User: The target is the GST C-terminal domain of stringent starvation protein A from Escherichia coli O157:H7. The site is a mostly helical surface with some loop residues, and the binder is a nanobody.

Target sequence: YPVARGESRLYMHRIEKDWYTLMNTIINGSASEADAARKQLREELLAIAPVFGQKPYFLSDEFSLVDCYLAPLLWRLPQLGIEFSGPGAKELKGYMTRVFERDSFLASLTEAEREMRL

Starting nanobody: EVQLLESGGGLVQPGGSLRLSCAASGFTFRKSAMSWVRQAPGKGPEWVSGIMPYFGIAYYADSVKGRFTISRDNSKNTLYLQMNSLRAEDTAVYYCARSVFTYGRFYVDYRGQGTLVTVSS

Predicted complex (target, then binder):
């Protein structure tokens, strides 16, 4: 069930609007705003997490631009204070491992980003 | 109590379009996966399309892929099915369904009363 090109643009828009907005609130908001945004981002990722187990990459056998949009957000999860357990966590962690081990992704990280996971 | 109220069915000619709506209440709509299921006369139920919570990742049966579009408006607690290029074999009662997505499939846990779509000359 590969993602069609038109659907890829929709999913990238949703990632930006929904998840990157929540990330920005976690980083830049008040303590109460950050706590609420953290809970919301964790809940949304876990609710969708089974999707990440269907294919090697996001809805596809092939790495695509949607994965490029997802990977930087997922890389930052420990710094955002977000950890996963329970249903879906294995699928999401498996996806992250597959994306994060790519040489092209690792080469794109800044020094600060590399330190987020040390 | 869970309520799913479908609307938008009717009679349409082959090649035509219809948009189905489903008003949801009694549960947290934005947190639920949702599906459309149809049942043609004399046949068993057939899953048509499903949509994941929040983000709204969409899935389609091969028989409708490219012709039907599922969408959701979480602010209005409403599920939609845009049906284009309709064919006689799309004639069925269409049910809005609350679902669970697991093991790569949508499993229905609650279903509305349905809305009839008839595609005929």
């Amino acid at each position: 069930y590969p993602v069609a090109r038109g659907e890829s643009r929709l999913y990238m828009h949703r990632i930006e609007k929904d998840w990157y907005t929540l990330m920005n609130t976690i980083i830049n908001g008040s303590a109460s705003e950050a706590d609420a945004a953290r809970k919301q981002l964790r809940e949304e990722l876990l609710a969708i997490a089974p999707v990440f187990g269907q294919k090697p990459y996001f809805l596809s056998d092939e790495f695509s631009l949607v994965d490029c949009y997802l990977a930087p957000l997922l890389w930052r999860l420990p710094q955002l204070g977000i950890e996963f357990s329970g249903p879906g966590a294995k699928e999401l962690k498996g996806y992250m491992t597959r994306v994060f081990e790519r040489d092209s992704f690792l080469a794109s990280l800044t020094e600060a980003e590399r330190e987020m996971r040390l | 109590e869970v309520q799913l109220l479908e609307s938008g069915g009717g009679l349409v000619q082959p090649g035509g379009s219809l948009r189905l709506s489903c008003a949801a209440s009694g549960f947290t709509f934005r947190k639920s996966a949702m599906s459309w299921v149809r049942q043609a006369p004399g046949k068993g139920p057939e899953w048509v399309s499903g949509i994941m919570p929040y983000f709204g990742i969409a899935y389609y049966a091969d028989s409708v892929k490219g012709r039907f579009t599922i969408s959701r408006d979480n602010s209005k607690n409403t599920l939609y099915l845009q049906m284009n290029s309709l064919r006689a074999e799309d004639t069925a009662v269409y049910y809005c369904a609350r679902s669970v997505f697991t093991y790569g499939r949508f499993y229905v846990d609650y279903r509305g009363q349905g809305t009839l779509v008839t595609v005929s000359s």

How do they meet?

Model: Mainly through the binder's CDR2 loop, which lies against nonpolar target residues such as I15, W19, I48 and V51, near the charged R14 and E44. CDR3 reaches target P50 and Q54. Numbering is sequential along each chain, not by an antibody scheme. All structures and binding changes here are computed predictions, not observations.

User: The starting design is the incumbent, the one to beat. Binder Y54 rests on target E44 and A47 and has a backbone hydrogen bond to R14, while binder G104 grazes target Q54. What is the expected effect of Y54H/G104D?

Model: It is expected to diminish binding greatly. The variant has no reliable pose, so its contacts are unknown. A smaller ring may cover the helix less well, or the added charge may be costly.

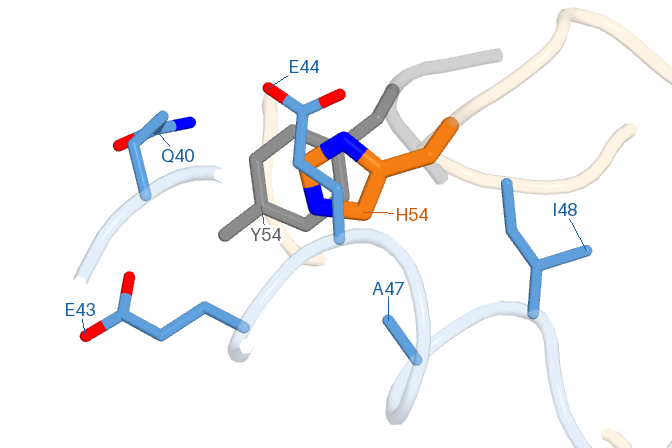
Y54H laid onto the incumbent's pose, with the old side chain gray, the new one orange and target residues, including E44 and A47, blue. Only one of the repeated predictions is pictured each time, with dashes for its possible hydrogen bonds; some don't hold up in repeat predictions, and the text doesn't count them.

User: Binder Y59 leans on target Q54 and hydrogen-bonds to it, and binder G104 brushes the same residue. Does Y59L/G104L improve affinity?

Model: No, predicted affinity drops. The pose is uncertain, but leucine has no hydroxyl to offer a glutamine, and it may also crowd the space beside glycine.

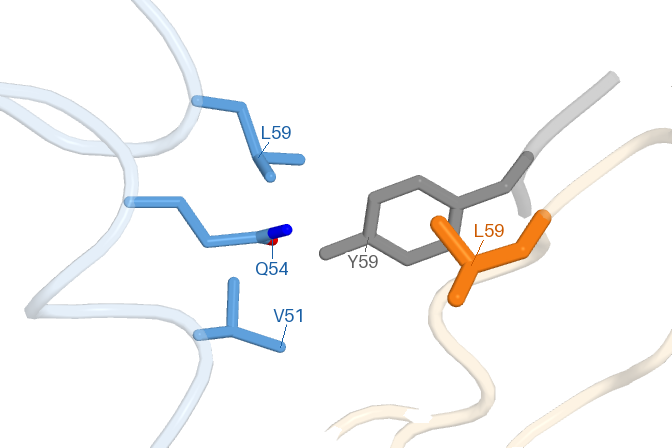
Y59L beside target V51, Q54 and L59.

User: Binder I57 nestles among target Y11, V51, F58 and L59, while binder Y54 covers target E44 and A47. Tighter or looser after Y54R/I57T?

Model: Much looser, by prediction, with no dependable pose. Threonine would bring a hydroxyl into a largely nonpolar cluster, though either mutation could be responsible.

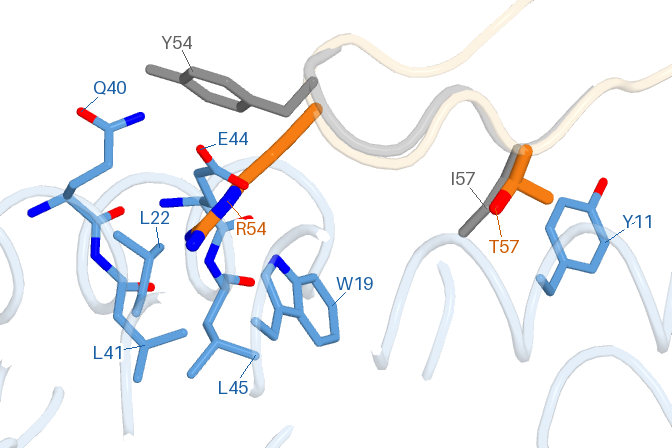
Y54R/I57T overlaid on the incumbent's pose, near target Y11, W19 and E44.

User: What should Y54D/I57V do at those same two contact patches?

Model: It is expected to weaken binding sharply. The new contacts are unclear, but aspartate could be repelled by target E43 and E44, and valine would fill less of the nonpolar cluster.

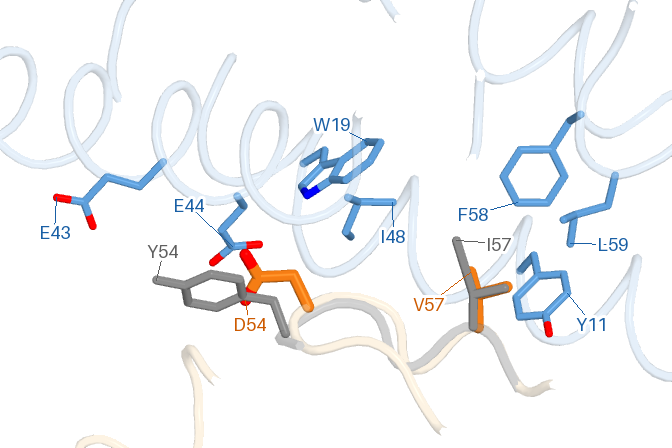
Y54D/I57V placed on the incumbent's pose, with target Y11, E43, E44 and F58.

User: Binder A58 has a backbone hydrogen bond to target Y11. Does Y54R/A58M, which also replaces the ring on target E44 and A47, raise affinity?

Model: No, computed affinity falls steeply, and no firm pose emerges. Arginine might seem suited to the nearby target glutamates, yet both trials containing it fare badly, suggesting that opposite charge alone is not enough.

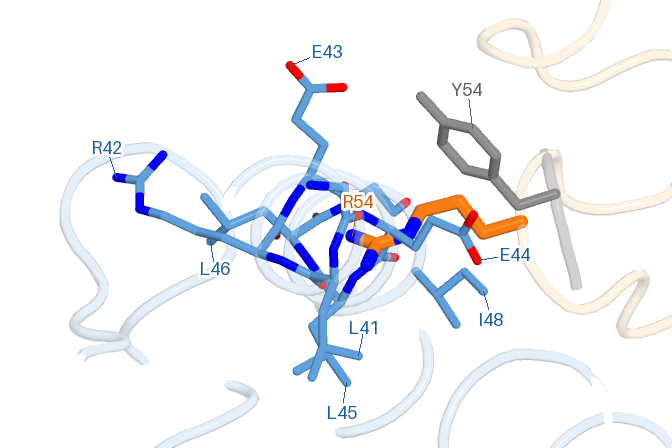
Y54R set onto the incumbent's pose, along target Q40 through I48.

User: Binder T102 has no consistent target contact, whereas binder Y54 lies on target E44 and A47. Tighter or looser with Y54F/T102Y?

Model: Looser in the model, with the placement unresolved. Phenylalanine lacks only tyrosine's hydroxyl, but the starting contacts show no bond for that group, so they don't explain the loss. Extra bulk in CDR3 could contribute.

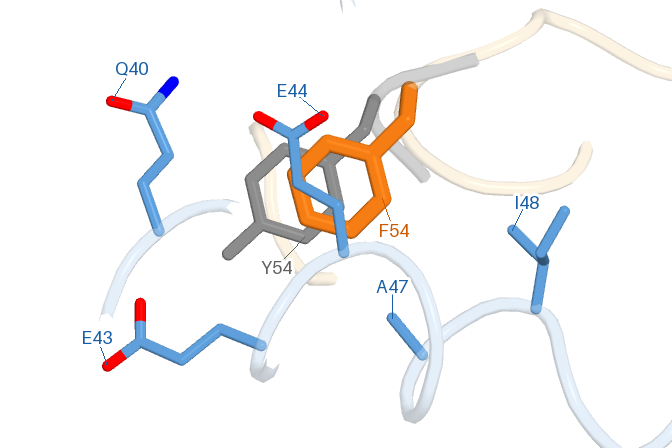
Y54F near target E43, E44 and A47.

User: Binder F55 touches target Y11, R14, I15, W19 and I48 and, like binder Y54, has a backbone hydrogen bond to target R14. What is expected of Y54N/F55Y?

Model: Binding is expected to be far weaker. Without a trustworthy pose, the reason is an inference: asparagine gives up ring surface, while tyrosine adds a hydroxyl that may be hard to bury.

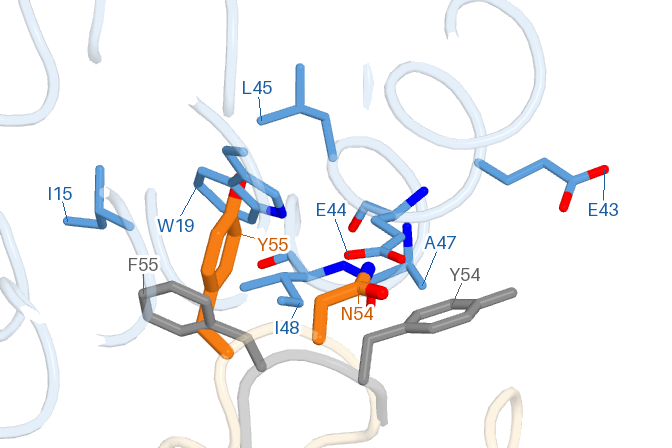
Y54N/F55Y superposed on the incumbent's pose, with target I15, W19, E44 and I48.

User: Binder F101 lies against target P50 and Q54, and binder I57 against the cluster around target F58. Is affinity improved by I57V/F101W?

Model: No, it is predicted to drop a long way. The geometry is uncertain; valine may underfill one spot while tryptophan overfills the other.

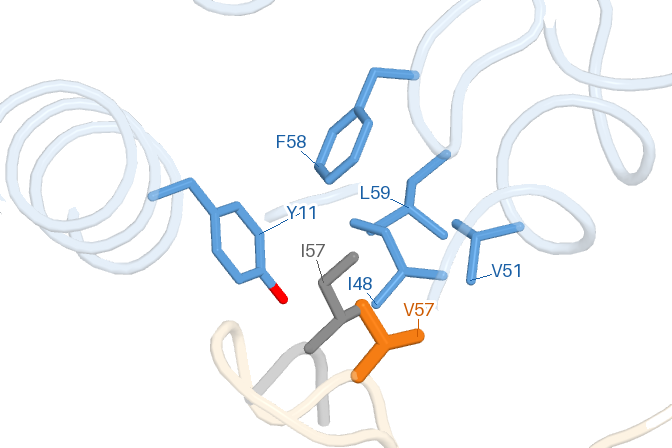
I57V among target Y11, V51, F58 and L59.

User: Binder R30, in CDR1, only skims target Q40, near where binder Y54 meets target E44. Tighter or looser after R30G/Y54H?

Model: Predicted to be far looser, with no settled pose. Y54H now appears in two large losses, which casts suspicion on it without isolating it.

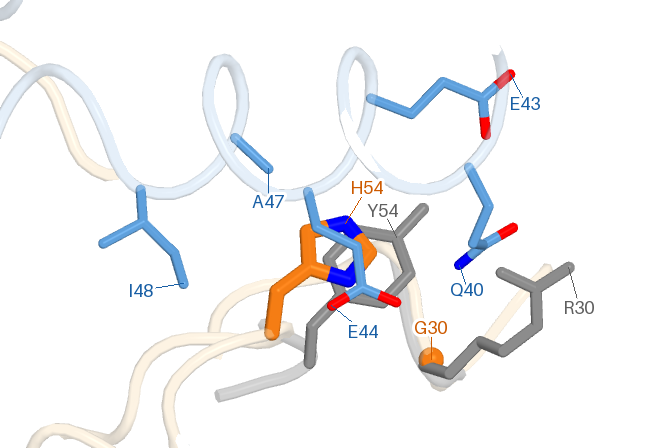
R30G/Y54H laid over the incumbent's pose, beside target Q40, E44 and A47.

User: Binder P53 and Y54 both touch target A47. How is P53G/Y54F expected to affect binding?

Model: It is expected to reduce it. New contacts can't be assigned, but exchanging rigid proline for flexible glycine could make CDR2 harder to hold in shape.

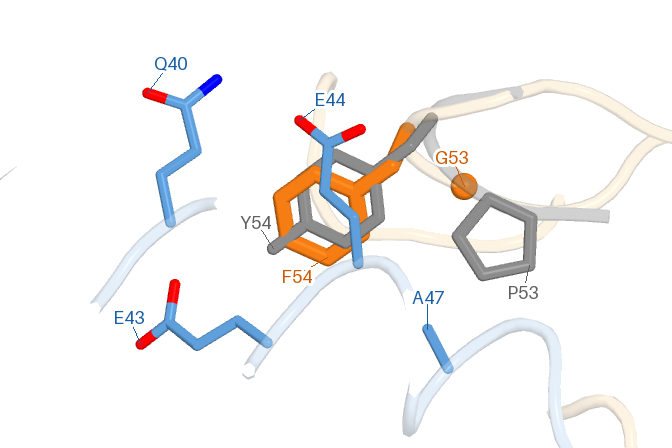
P53G/Y54F facing target E43, E44 and A47.

User: Y54S/Y59R replaces two binder tyrosines, one on target E44 and A47, the other bonded to target Q54. Does affinity improve?

Model: No, modelled affinity drops heavily, and the pose is in doubt. Removing both rings plausibly costs packing at two separate parts of the site.

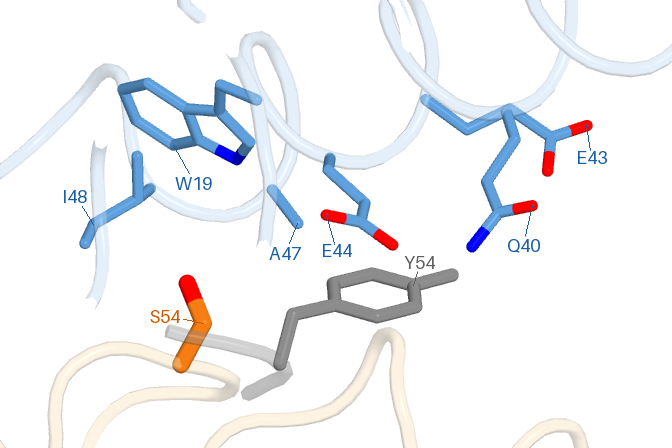
Y54S with target W19, E44 and A47.

User: Tighter or looser after P53D/Y54L, which changes both binder residues resting on target A47?

Model: Much looser, according to the prediction, which gives no clear placement. Aspartate removes proline's constraint and would sit near an acidic stretch of the target, while leucine may substitute poorly for a flat ring.

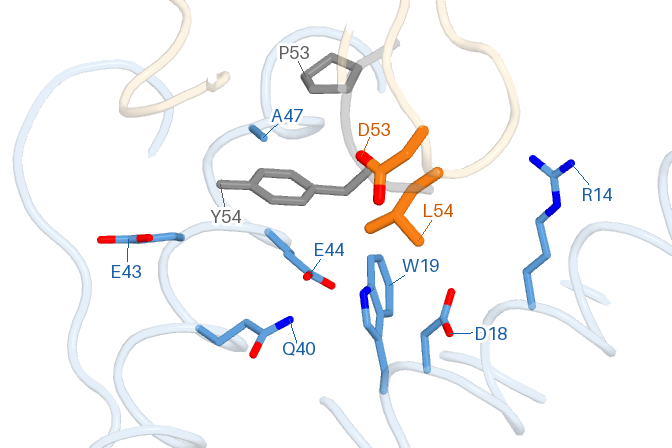
P53D/Y54L near target R14, E43, E44 and A47.

User: Y54G/I57E removes the side chain on target E44 and A47 and alters the one among target Y11, V51, F58 and L59. What is the expected effect?

Model: It is expected to diminish binding, again without a credible pose. Burying glutamate is usually costly. Yet this drastic pair loses less than several gentler ones, which the contacts don't explain, so the size of a loss cannot simply reflect whether binder position 54 keeps a ring.

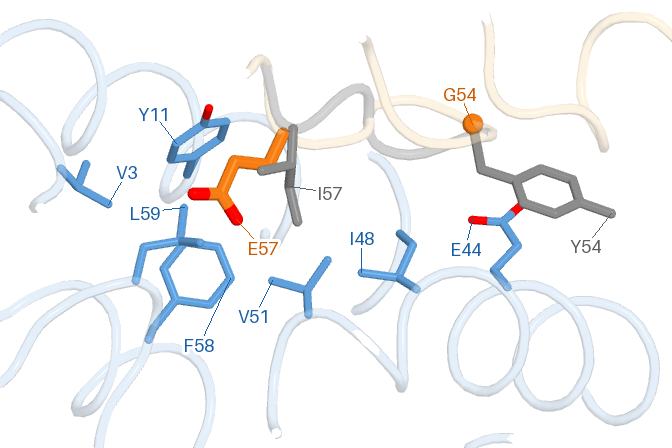
Y54G/I57E mapped onto the incumbent's pose, with target Y11, E44, V51 and F58.

User: Binder P53 meets target A47, and binder I57 sits in the cluster around target F58. Does P53I/I57W increase affinity?

Model: No, a large decrease is predicted. The contacts are undetermined, but tryptophan may be too big for that cluster, and losing proline may reshape the loop.

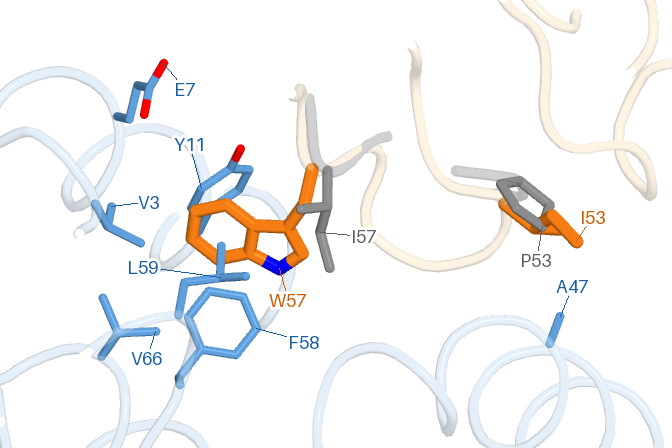
P53I/I57W overlaid on the incumbent's pose, near target Y11, A47, F58 and L59.

User: Binder G56 hardly reaches target Y11, while binder F55 presses on target Y11, R14, I15, W19 and I48. Tighter or looser with F55M/G56E?

Model: Tighter, by prediction, so this becomes the incumbent and both mutations carry forward. Binder E56 lies against target R14 and forms a salt bridge with it. Binder M55 keeps the backbone hydrogen bond to target R14 and contacts target Y11, I15, W19, I48 and now F58. Charge pairing and a more adaptable nonpolar side chain could both help; the trial doesn't separate them.

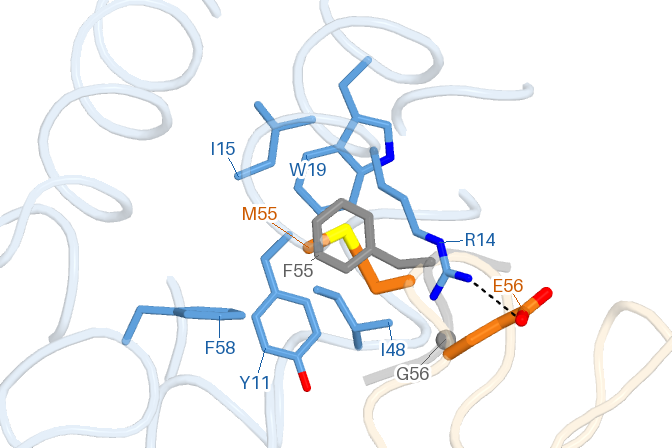
F55M/G56E with target Y11, R14, I15, W19, I48 and F58.

User: In this incumbent, binder I57 still contacts target Y11, V51, F58 and L59. Binder Y59 touches target A4 and Q54, hydrogen-bonding to the latter. What should I57L/Y59L do?

Model: It is expected to weaken binding greatly, so F55M/G56E remains the incumbent. No pose is reliable. Leucine matches isoleucine's size but branches differently, which may spoil the fit, and the tyrosine's hydroxyl is lost as well.

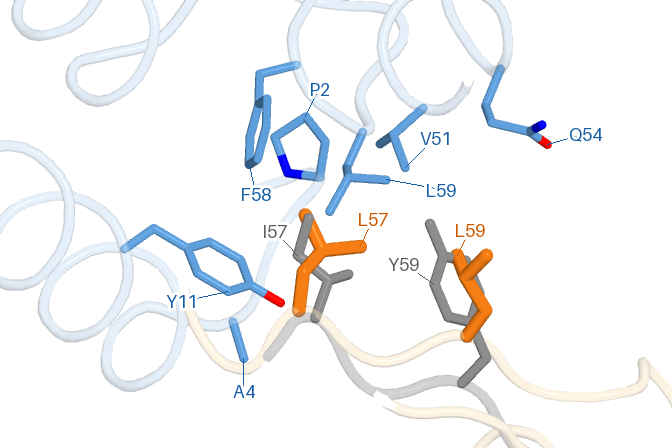
I57L/Y59L beside target A4, Y11, V51, Q54 and F58.

User: Binder M55 sits among target Y11, I15, W19, I48 and F58, and binder Y103 makes no lasting contact. Does M55I/Y103N improve affinity?

Model: Yes, predicted affinity improves greatly, and both mutations join the incumbent. Binder I55 fits against target R14, I15, W19 and F58, retaining the backbone bond to R14, while binder N103 just brushes target Q54.

Backbone hydrogen bonds also form elsewhere: binder E56 to target R14, binder G104 to target Q54, and binder A58 to target Y11, as in the starting design. Binder Y59 loses both its bond and its packing with target Q54. This suggests that the two loops settle differently, though neither mutation can take the credit alone.

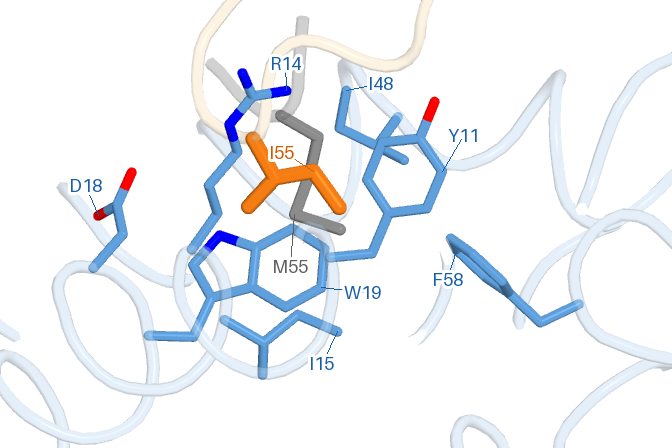
M55I among target R14, I15, W19 and F58.

User: Binder F101 now covers target P50, V51 and Q54, and binder G104 has its backbone bond to target Q54. Tighter or looser after F101S/G104F?

Model: Far looser in the model, so the incumbent stands. The pose is unresolved, but serine probably forfeits the ring's packing, and a bulky replacement for glycine may keep the backbone away from target Q54.

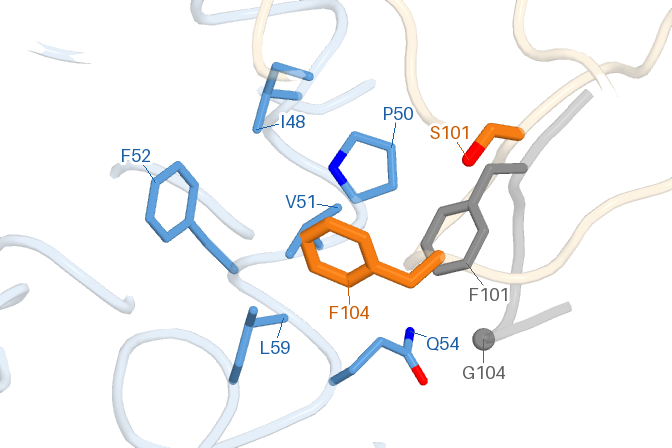
F101S/G104F laid onto the incumbent's pose, near target P50, V51 and Q54.

User: Which design ranks highest overall?

Model: The one carrying F55I/G56E/Y103N relative to the start. It is predicted to bind far better, with a confidently modelled interface that also includes a salt bridge from binder K31 to target E43.

Final nanobody: EVQLLESGGGLVQPGGSLRLSCAASGFTFRKSAMSWVRQAPGKGPEWVSGIMPYIEIAYYADSVKGRFTISRDNSKNTLYLQMNSLRAEDTAVYYCARSVFTNGRFYVDYRGQGTLVTVSS

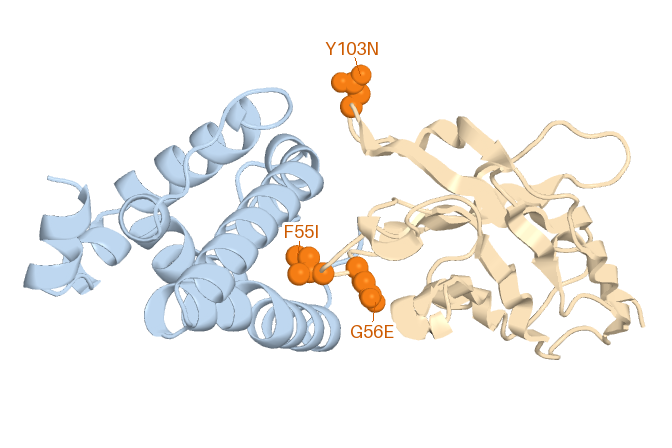
The whole final complex, with the target pale blue, the binder pale orange and side chains that differ from the start as orange spheres.

User: What does this target want from a binder?

Model: The predictions favor a nonpolar CDR2 core with charged partners beside it. At binder position 55, the best designs place an aliphatic side chain, isoleucine in the leader, against target I15, W19 and F58. Binder I57 fills the cluster of target Y11, V51, F58 and L59, binder M52 covers target I48 and V51, and binder Y54 rests on target E44 and A47. An acid at binder position 56 pairs with target R14, and a base at binder position 31 with target E43.

In CDR3, they favor phenylalanine at 101, over target P50 and V51, and glycine at 104. Backbone hydrogen bonds to target Y11, R14 and Q54 suggest that loop shape matters alongside side-chain chemistry.

They argue against replacing binder P53, Y54, I57 or F101, or adding a side chain at G104, since every such variant ranks lower. Variants replacing binder Y59 also lose, although its contact with target Q54 is absent from the final design. All mutations come in pairs, so each single-position preference remains an inference.